# A helical minibinder against an alpha-D-phosphohexomutase domain

The starting design was an 89-residue minibinder that laid its helices 2 and 4 against an alpha-D-phosphohexomutase C-terminal domain-containing protein from Eubacteriales. Every structure and binding effect described here was computed, and none was measured.

Target sequence: MTEVILEKKQPLSKLAEPVHIYPQVLENIRVKDKRAAREDADAQNAICQVEQKLGKEGRILVRESGTEPVMRVMVETVDPAICREYVDQVISIIIAKGHPEVL

Starting binder: MSELEKLLESGDLSRDTILKIFLALLKEFQEFAKRRKSKKAIEEFRKYLKRFYRKLMKKNGKSEEDKEYIKAMFKYLMRRLMEAMEEAQ

Predicted starting complex, target first:
């Protein structure tokens, strides 16, 4: 049994301590089969390599949409050019593996 | 000779080479977008991409599956370029 703990009662100033606002890039790509695209071994390897290169200075999130045949790729790190580069790397592999809708 | 020209002239159009070409084009677009925001410059880059696409599609040794990957890759590039053109207004 997992309890969700909401810290609503803490002072707002403490909850609003500075969050590092990193630039981010988000791309959506329409795919034939979002589970197949998410589970593609080459795509997963590319995501892992991006995670390793980002280290503690950023993150990558790759999620399928719950309702549409869409994969979402987001990279957040200190440099918007790096964000774009890494998003494009993952997108390019998804495309190269034949996942995009042909239409 | 640039990396793009070397890759295009290799004669080897493996999927790995096609991927390298696409990544190089995306990087070139990113550098272009940082410096050039006029509609004329963006249209010139669009013409460059179209010429590159035609050269790539004319090379022998591509499967129909490879052609579909190239089309999808350039569709992505063109969407990114159209977004940049809208921002240039």
């Amino acid at each position: 049994m997992t309890e969700v703990i909401l810290e609503k009662k803490q002072p707002l100033s403490k909850l609003a301590e500075p969050v590092h606002i990193y630039p981010q890039v988000l791309e959506n790509i329409r795919v034939k089969d979002k589970r197949a695209a998410r589970e593609d071994a080459d795509a997963q390897n590319a995501i892992c390599q991006v995670e390793q290169k980002l280290g503690k200075e950023g993150r990558i999130l790759v999620r399928e949409s719950g309702t549409e045949p869409v994969m979402r790729v987001m990279v957040e790190t200190v440099d918007p050019a790096i964000c774009r580069e890494y998003v494009d790397q993952v997108i390019s592999i998804i495309i190269a593996k034949g996942h995009p809708e042909v239409l | 000779m640039s990396e793009l020209e070397k890759l295009l002239e290799s004669g080897d159009l493996s999927r790995d080479t096609i991927l390298k070409i696409f990544l190089a084009l995306l990087k070139e677009f990113q550098e272009f977008a940082k410096r050039r925001k006029s509609k004329k410059a963006i249209e010139e880059f669009r013409k460059y991409l179209k010429r590159f696409y035609r050269k790539l599609m004319k090379k022998n040794g591509k499967s129909e599956e490879d052609k579909e990957y190239i089309k999808a890759m350039f569709k992505y590039l063109m969407r990114r370029l159209m977004e940049a053109m809208e921002e240039a207004q």

Most of the interface ran along one target helix. From binder helix 2, L19, F22 and L23 gathered around target S92, while L26 met target D88 and Q30 met target R84. From helix 4, Y69, M73 and Y76 covered a largely nonpolar stretch made of target I91, I95, A96 and G98. Binder R79 and R80 formed salt bridges with target E27 and D88, respectively.

## The charged patch

Predicted binding after Q30→R was essentially unchanged from the starting design. The binder's glutamine had rested on target R84, whereas the arginine lay against target E85 and formed a salt bridge with D88. A positive charge suits those acidic neighbors, but the pairing brought no clear benefit here, and the change was set aside.

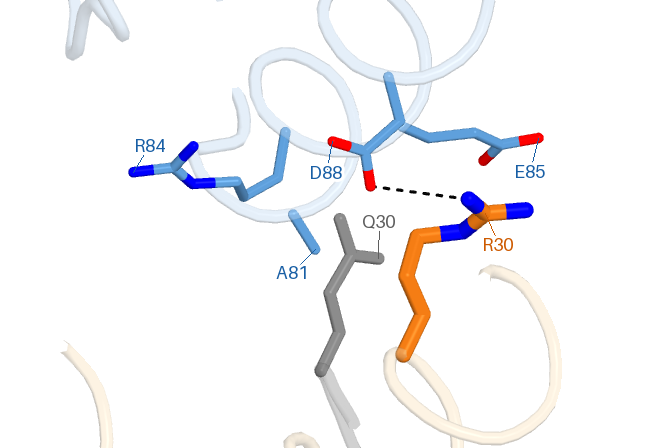
Binder Q30→R near target R84, E85 and D88, with the old side chain in gray, the new one in orange and target residues in blue. These views use one predicted model apiece and draw its polar contacts as dashes; only those that persist from model to model count as bonds in the text.

The R79→I mutant was predicted to bind worse and was dropped. Arginine had paired with E27 on a target strand, something a short, uncharged isoleucine cannot do. Losing that salt bridge is a plausible cause, but the mutant could not be placed reliably on the target, so its contacts remained unknown.

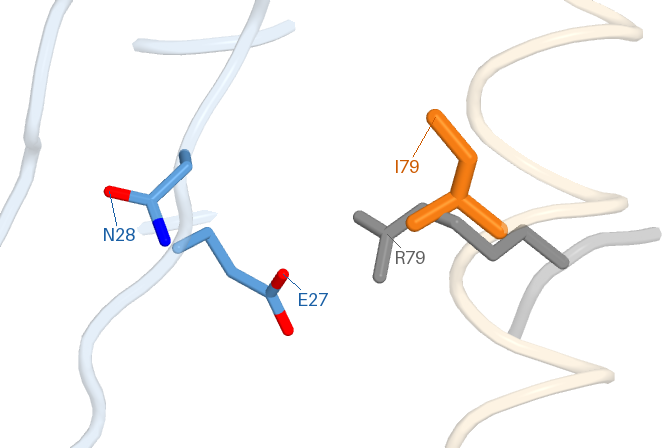
Binder R79→I beside target E27 and N28.

## Around the target's S92 and I95

With F22→Y in place, the modelled binder appeared to match the running best, still the starting design. Phenylalanine had touched target S92 and I95. Tyrosine hydrogen-bonded to S92 but left I95, and binder L19 and L23 came off S92 as other contacts formed. The gains and losses may have cancelled, and phenylalanine stayed.

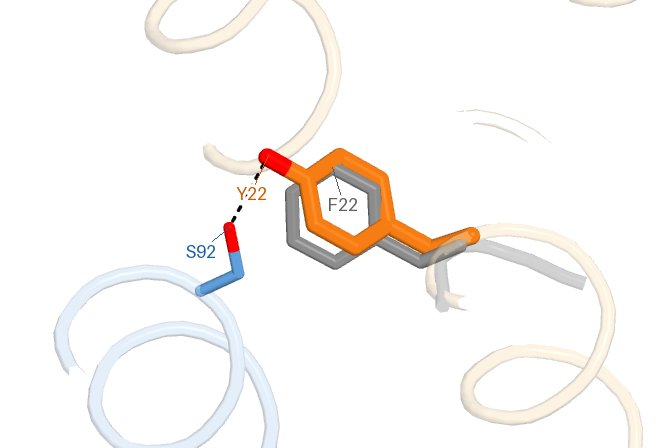
Binder F22→Y at target S92, with the old binder overlaid on the new pose.

The binder with Y69→I outbound the running best by a wide margin in the predictions and took its place. Tyrosine had sat on target A96 and G98, where the helix gives way to a loop. Isoleucine kept both contacts and also reached target I95. Alanine and glycine allow a close approach, so this spot may have accommodated a compact side chain more easily than a bulky ring.

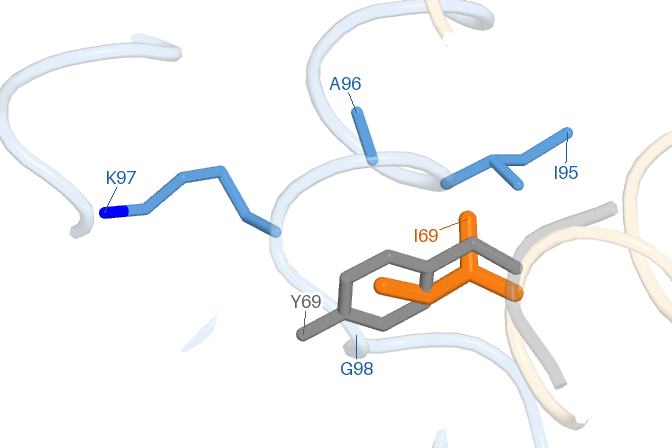
Binder Y69→I among target I95, A96, K97 and G98.

## The middle of helix 2

L26→A, made on the new running best, came out as a loss in computed binding. Alanine still touched target D88, just as leucine had, so the contacts alone did not explain the result. Perhaps leucine's larger nonpolar surface filled the space between the helices better.

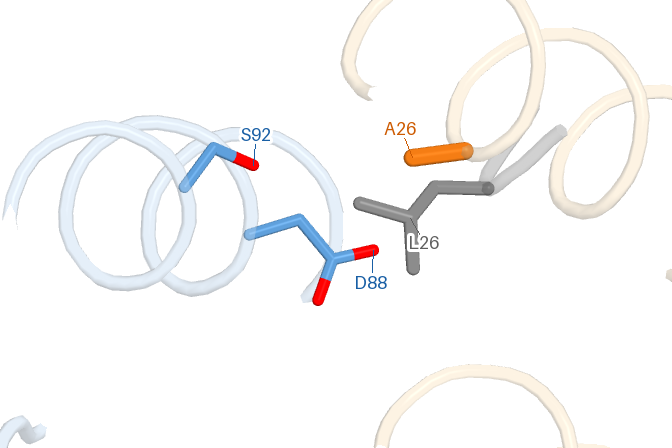
Binder L26→A opposite target D88 and S92.

The prediction for L26→N was a severely impaired binder. Asparagine kept the contact with target D88 and added a hydrogen bond to S92. Elsewhere, binder L19 reached target I93, and binder R15 lost a hydrogen bond that the running best made to the target's A96 backbone. Burying a polar amide means stripping away its water, a cost the new bond may not have repaid. Both substitutions pointed to a need for nonpolar bulk, and L26 stayed.

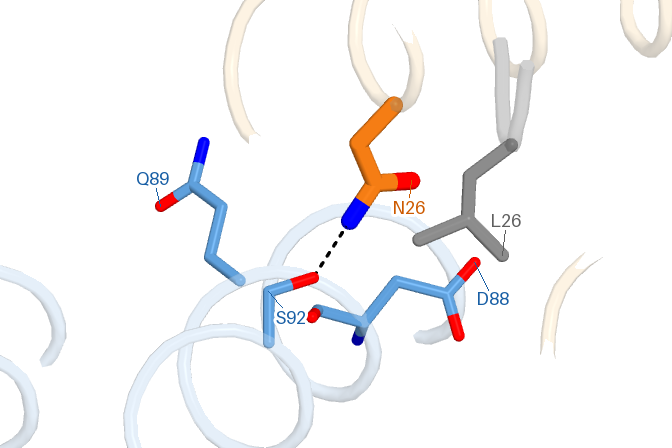
Binder L26→N near target D88, Q89 and S92.

Predicted binding after L23→I stayed about level. Leucine had sat firmly against target S92, while isoleucine, which branches closer to the backbone, only grazed it. That contact seemed to matter little, and the change was not kept.

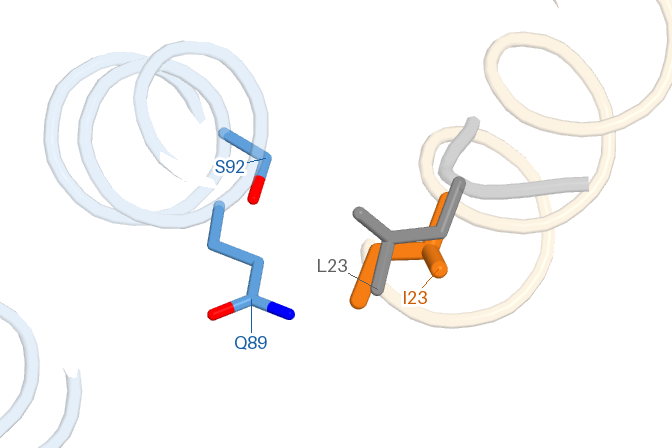
Binder L23→I beside target Q89 and S92.

## Helix 4 over I95 and A96

The I69→A mutant brought neither gain nor loss in the predictions. Isoleucine had covered target I95, A96 and G98, but alanine only brushed I95 and G98. Other contacts shuffled, with binder F22 moving from target S92 to A96. Since so small a residue did about as well, the earlier gain probably owed more to removing tyrosine than to isoleucine's extra contact. I69 remained.

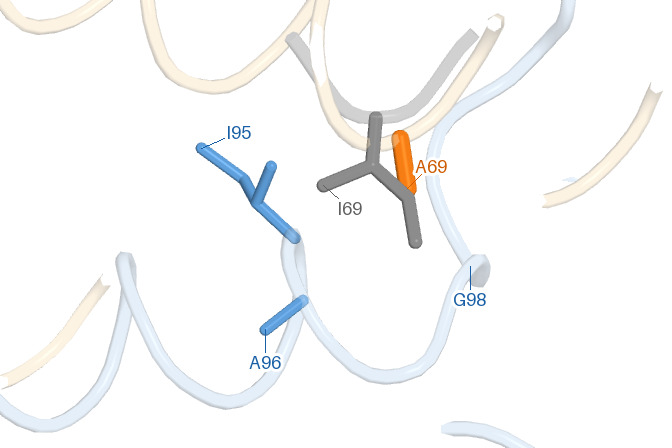
Binder I69→A facing target I95, A96 and G98.

With M73→Q in place, the modelled binder appeared to underperform the running best. Glutamine touched target I95 as methionine had, but offered a polar amide to a hydrocarbon side chain. Binder F22 also lost target I95, L19 lost S92, and R15 lost its bond to A96. A nonpolar residue probably suited this patch better, and methionine was retained.

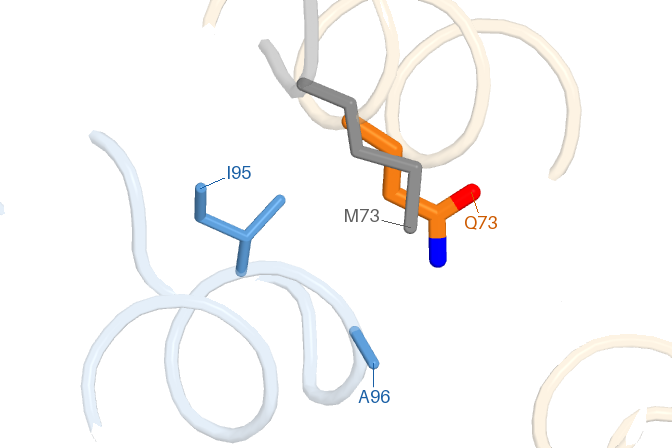
Binder M73→Q against target I95 and A96.

## The start of helix 2

The binder with L19→F fell short of the running best in predicted binding. In that design, leucine spanned target S92 and A96. Phenylalanine kept A96 but traded S92 for I93, and binder R15's hydrogen bond disappeared. The rigid ring may have been a poor fit for the space.

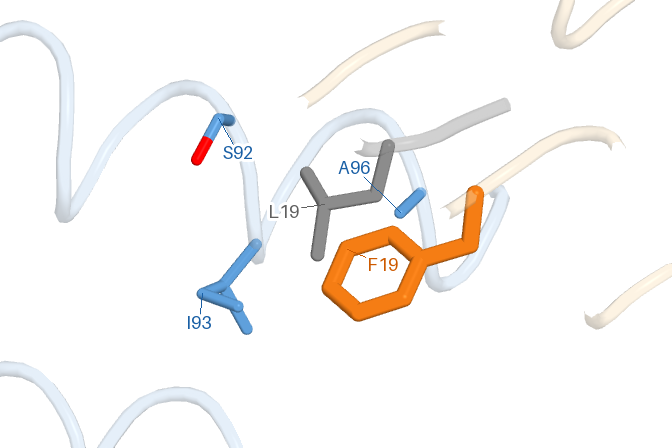
Binder L19→F near target S92, I93 and A96.

L19→I registered as a loss in computed binding. Isoleucine held on to target A96 but not S92. Both replacements were hydrophobic and both gave up S92, which suggested that leucine's particular shape mattered. Neither was carried forward.

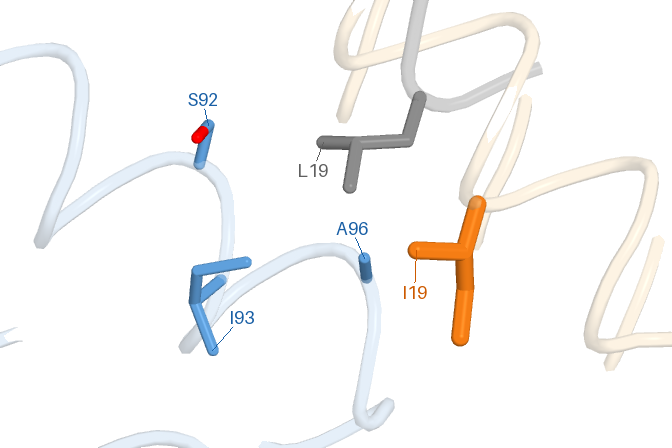
Binder L19→I near target S92, I93 and A96.

The predicted verdict on F22→W was a weaker binder. Tryptophan stayed on target S92 and hydrogen-bonded to its backbone, but lacked phenylalanine's contact with I95. Binder R15, L19 and I69 lost their contacts with target A96, S92 and I95, respectively. Tyrosine had also left I95 without a net penalty, so the larger double ring disturbing its neighbors was the likelier cause. F22 was kept.

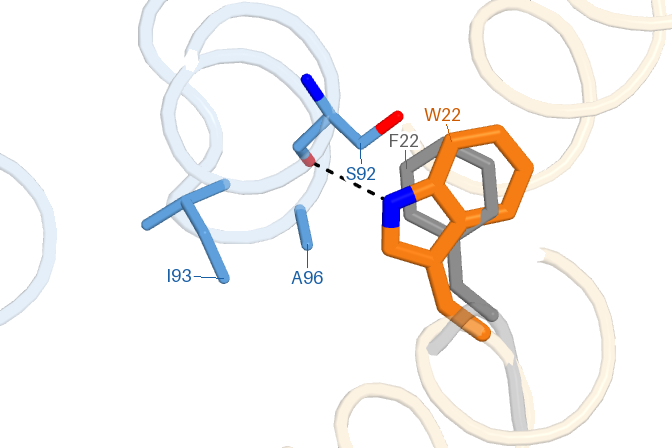
Binder F22→W near target S92, I93 and A96, with the old binder overlaid on the new pose.

## Position 30 and the charged patch

Predicted binding after Q30→E showed no real shift. In the running best, glutamine hydrogen-bonded to the backbone of target A81. Glutamate instead lay against target R84 and close to D88. Attraction to the first may have offset repulsion from the second, and the change was left behind.

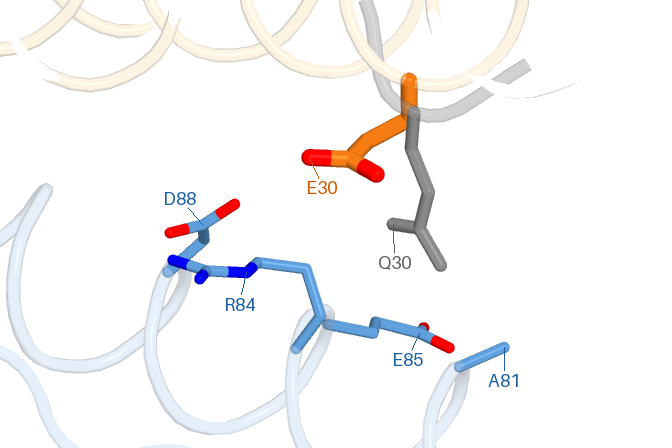
Binder Q30→E among target A81, R84, E85 and D88.

The Q30→R mutant, this time built on Y69→I, was predicted to bind better and became the running best. Arginine gave up the bond to target A81, lay across both R84 and E85, and formed a salt bridge with D88. That bridge had also formed in the starting design without benefit, so it could not be the whole explanation. The added R84 contact, or a subtly different seating with I69, may have made the difference.

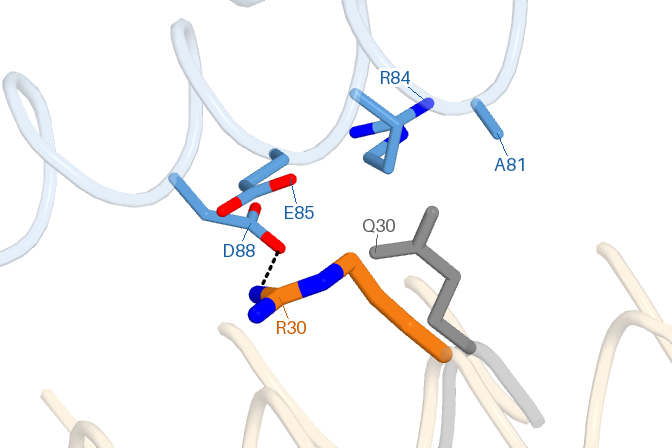
Binder Q30→R among target A81, R84, E85 and D88.

## Along helix 4 and the target's tail

With E65→K in place, the modelled binder appeared to keep pace with the running best. Glutamate had only skimmed target K97 and G98, and lysine ended up near the like-charged target K32. Binder I69 lost target I95 and R15 lost its bond to A96, which suggested that neither contact was essential. The change was not adopted.

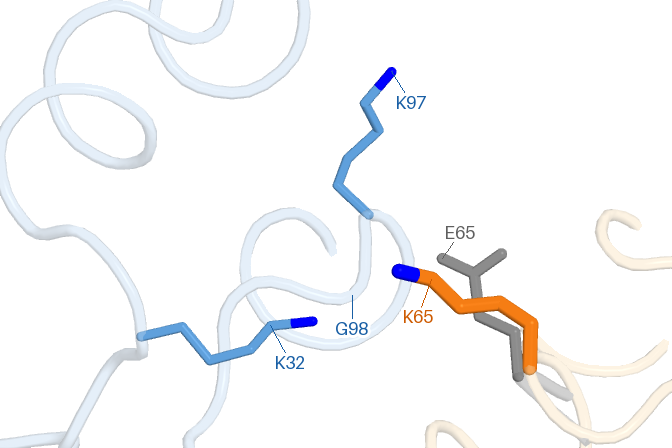
Binder E65→K with target K32, K97 and G98.

The binder with Y76→F was predicted to bind far worse than the running best and was discarded. Tyrosine had packed against target E27, I91 and I95 while hydrogen-bonding to D88. Phenylalanine still touched I91, I95 and D88, but lost both the bond and the E27 contact. Across the interface, binder L19 and L23 left target S92, and R15 let go of A96. Only a hydroxyl had been removed, so its bond to D88 probably helped seat the whole binder.

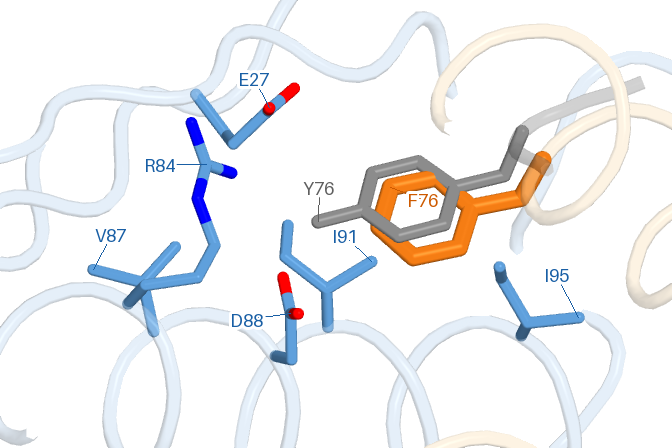
Binder Y76→F surrounded by target E27, R84, V87, D88, I91 and I95.

K75→R came out as a gain in computed binding and was carried forward. Lysine had made only glancing contact with L103, the target's last residue. Arginine settled against it and hydrogen-bonded to the backbone of target E101. Its longer reach and flat guanidinium group, rich in hydrogen-bond donors, probably let it engage this tail more fully.

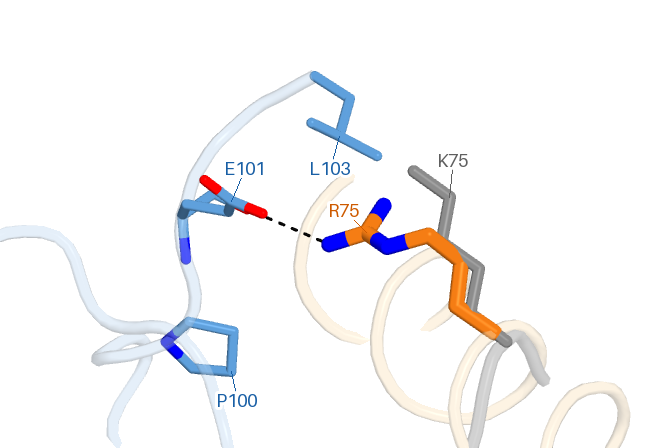
Binder K75→R beside target P100, E101 and L103.

## Helices 3 and 1

For K55→R, the prediction was an equivalent binder. Neither lysine nor arginine at this helix 3 position made lasting contact with the target, and the charge was conserved. Lysine stayed.

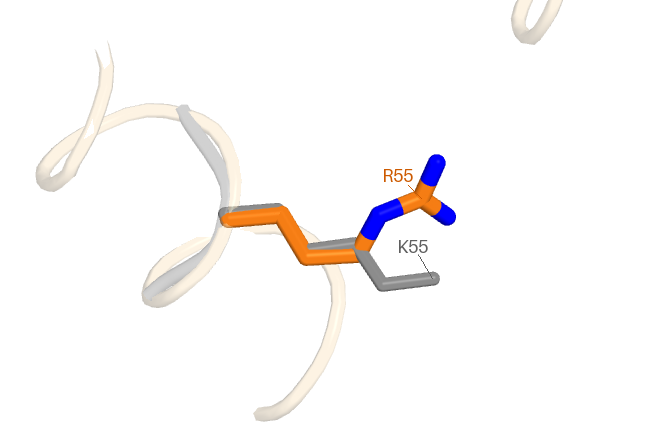
Binder K55→R, with no target residue close enough to draw.

Predicted binding after E9→N was about the same. The change removed a negative charge from helix 1, but neither side chain consistently reached the target. It was not kept.

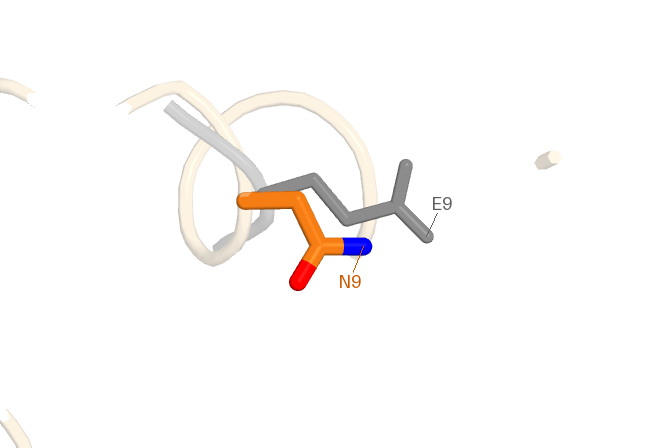
Binder E9→N, with no target residue near enough to show.

## The whole interface

The best design overall carried Q30→R + Y69→I + K75→R. It was predicted to bind far better than the starting design, and its interface was modelled with confidence.

Final binder: MSELEKLLESGDLSRDTILKIFLALLKEFREFAKRRKSKKAIEEFRKYLKRFYRKLMKKNGKSEEDKEIIKAMFRYLMRRLMEAMEEAQ

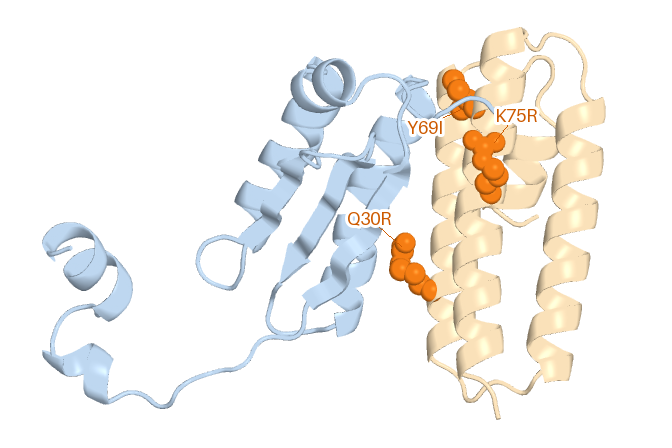
The final complex, with the target in pale blue, the binder in pale orange and the side chains that differ from the start as orange spheres.

The predictions favored a nonpolar core along the target's helix, with leucine at binder positions 19 and 26, phenylalanine or tyrosine at 22, and methionine at 73. Near target A96 and G98, position 69 did best with a compact residue, either isoleucine or alanine. Position 23 accepted leucine or isoleucine.

The favored polar contacts were specific: Y76 with its hydroxyl on target D88, R79 paired with target E27, and R75 reaching the target's tail. Arginine at 30, also paired with D88, helped once I69 was present.

The predictions argued against polar amides at binder positions 26 and 73, shrinking L26, reshaping L19, tryptophan at 22 and tyrosine at 69. They also disfavored giving up the Y76 hydroxyl or replacing R79 with isoleucine. An added hydrogen bond was no guarantee of better predicted binding when it came with the wrong size or polarity for the core.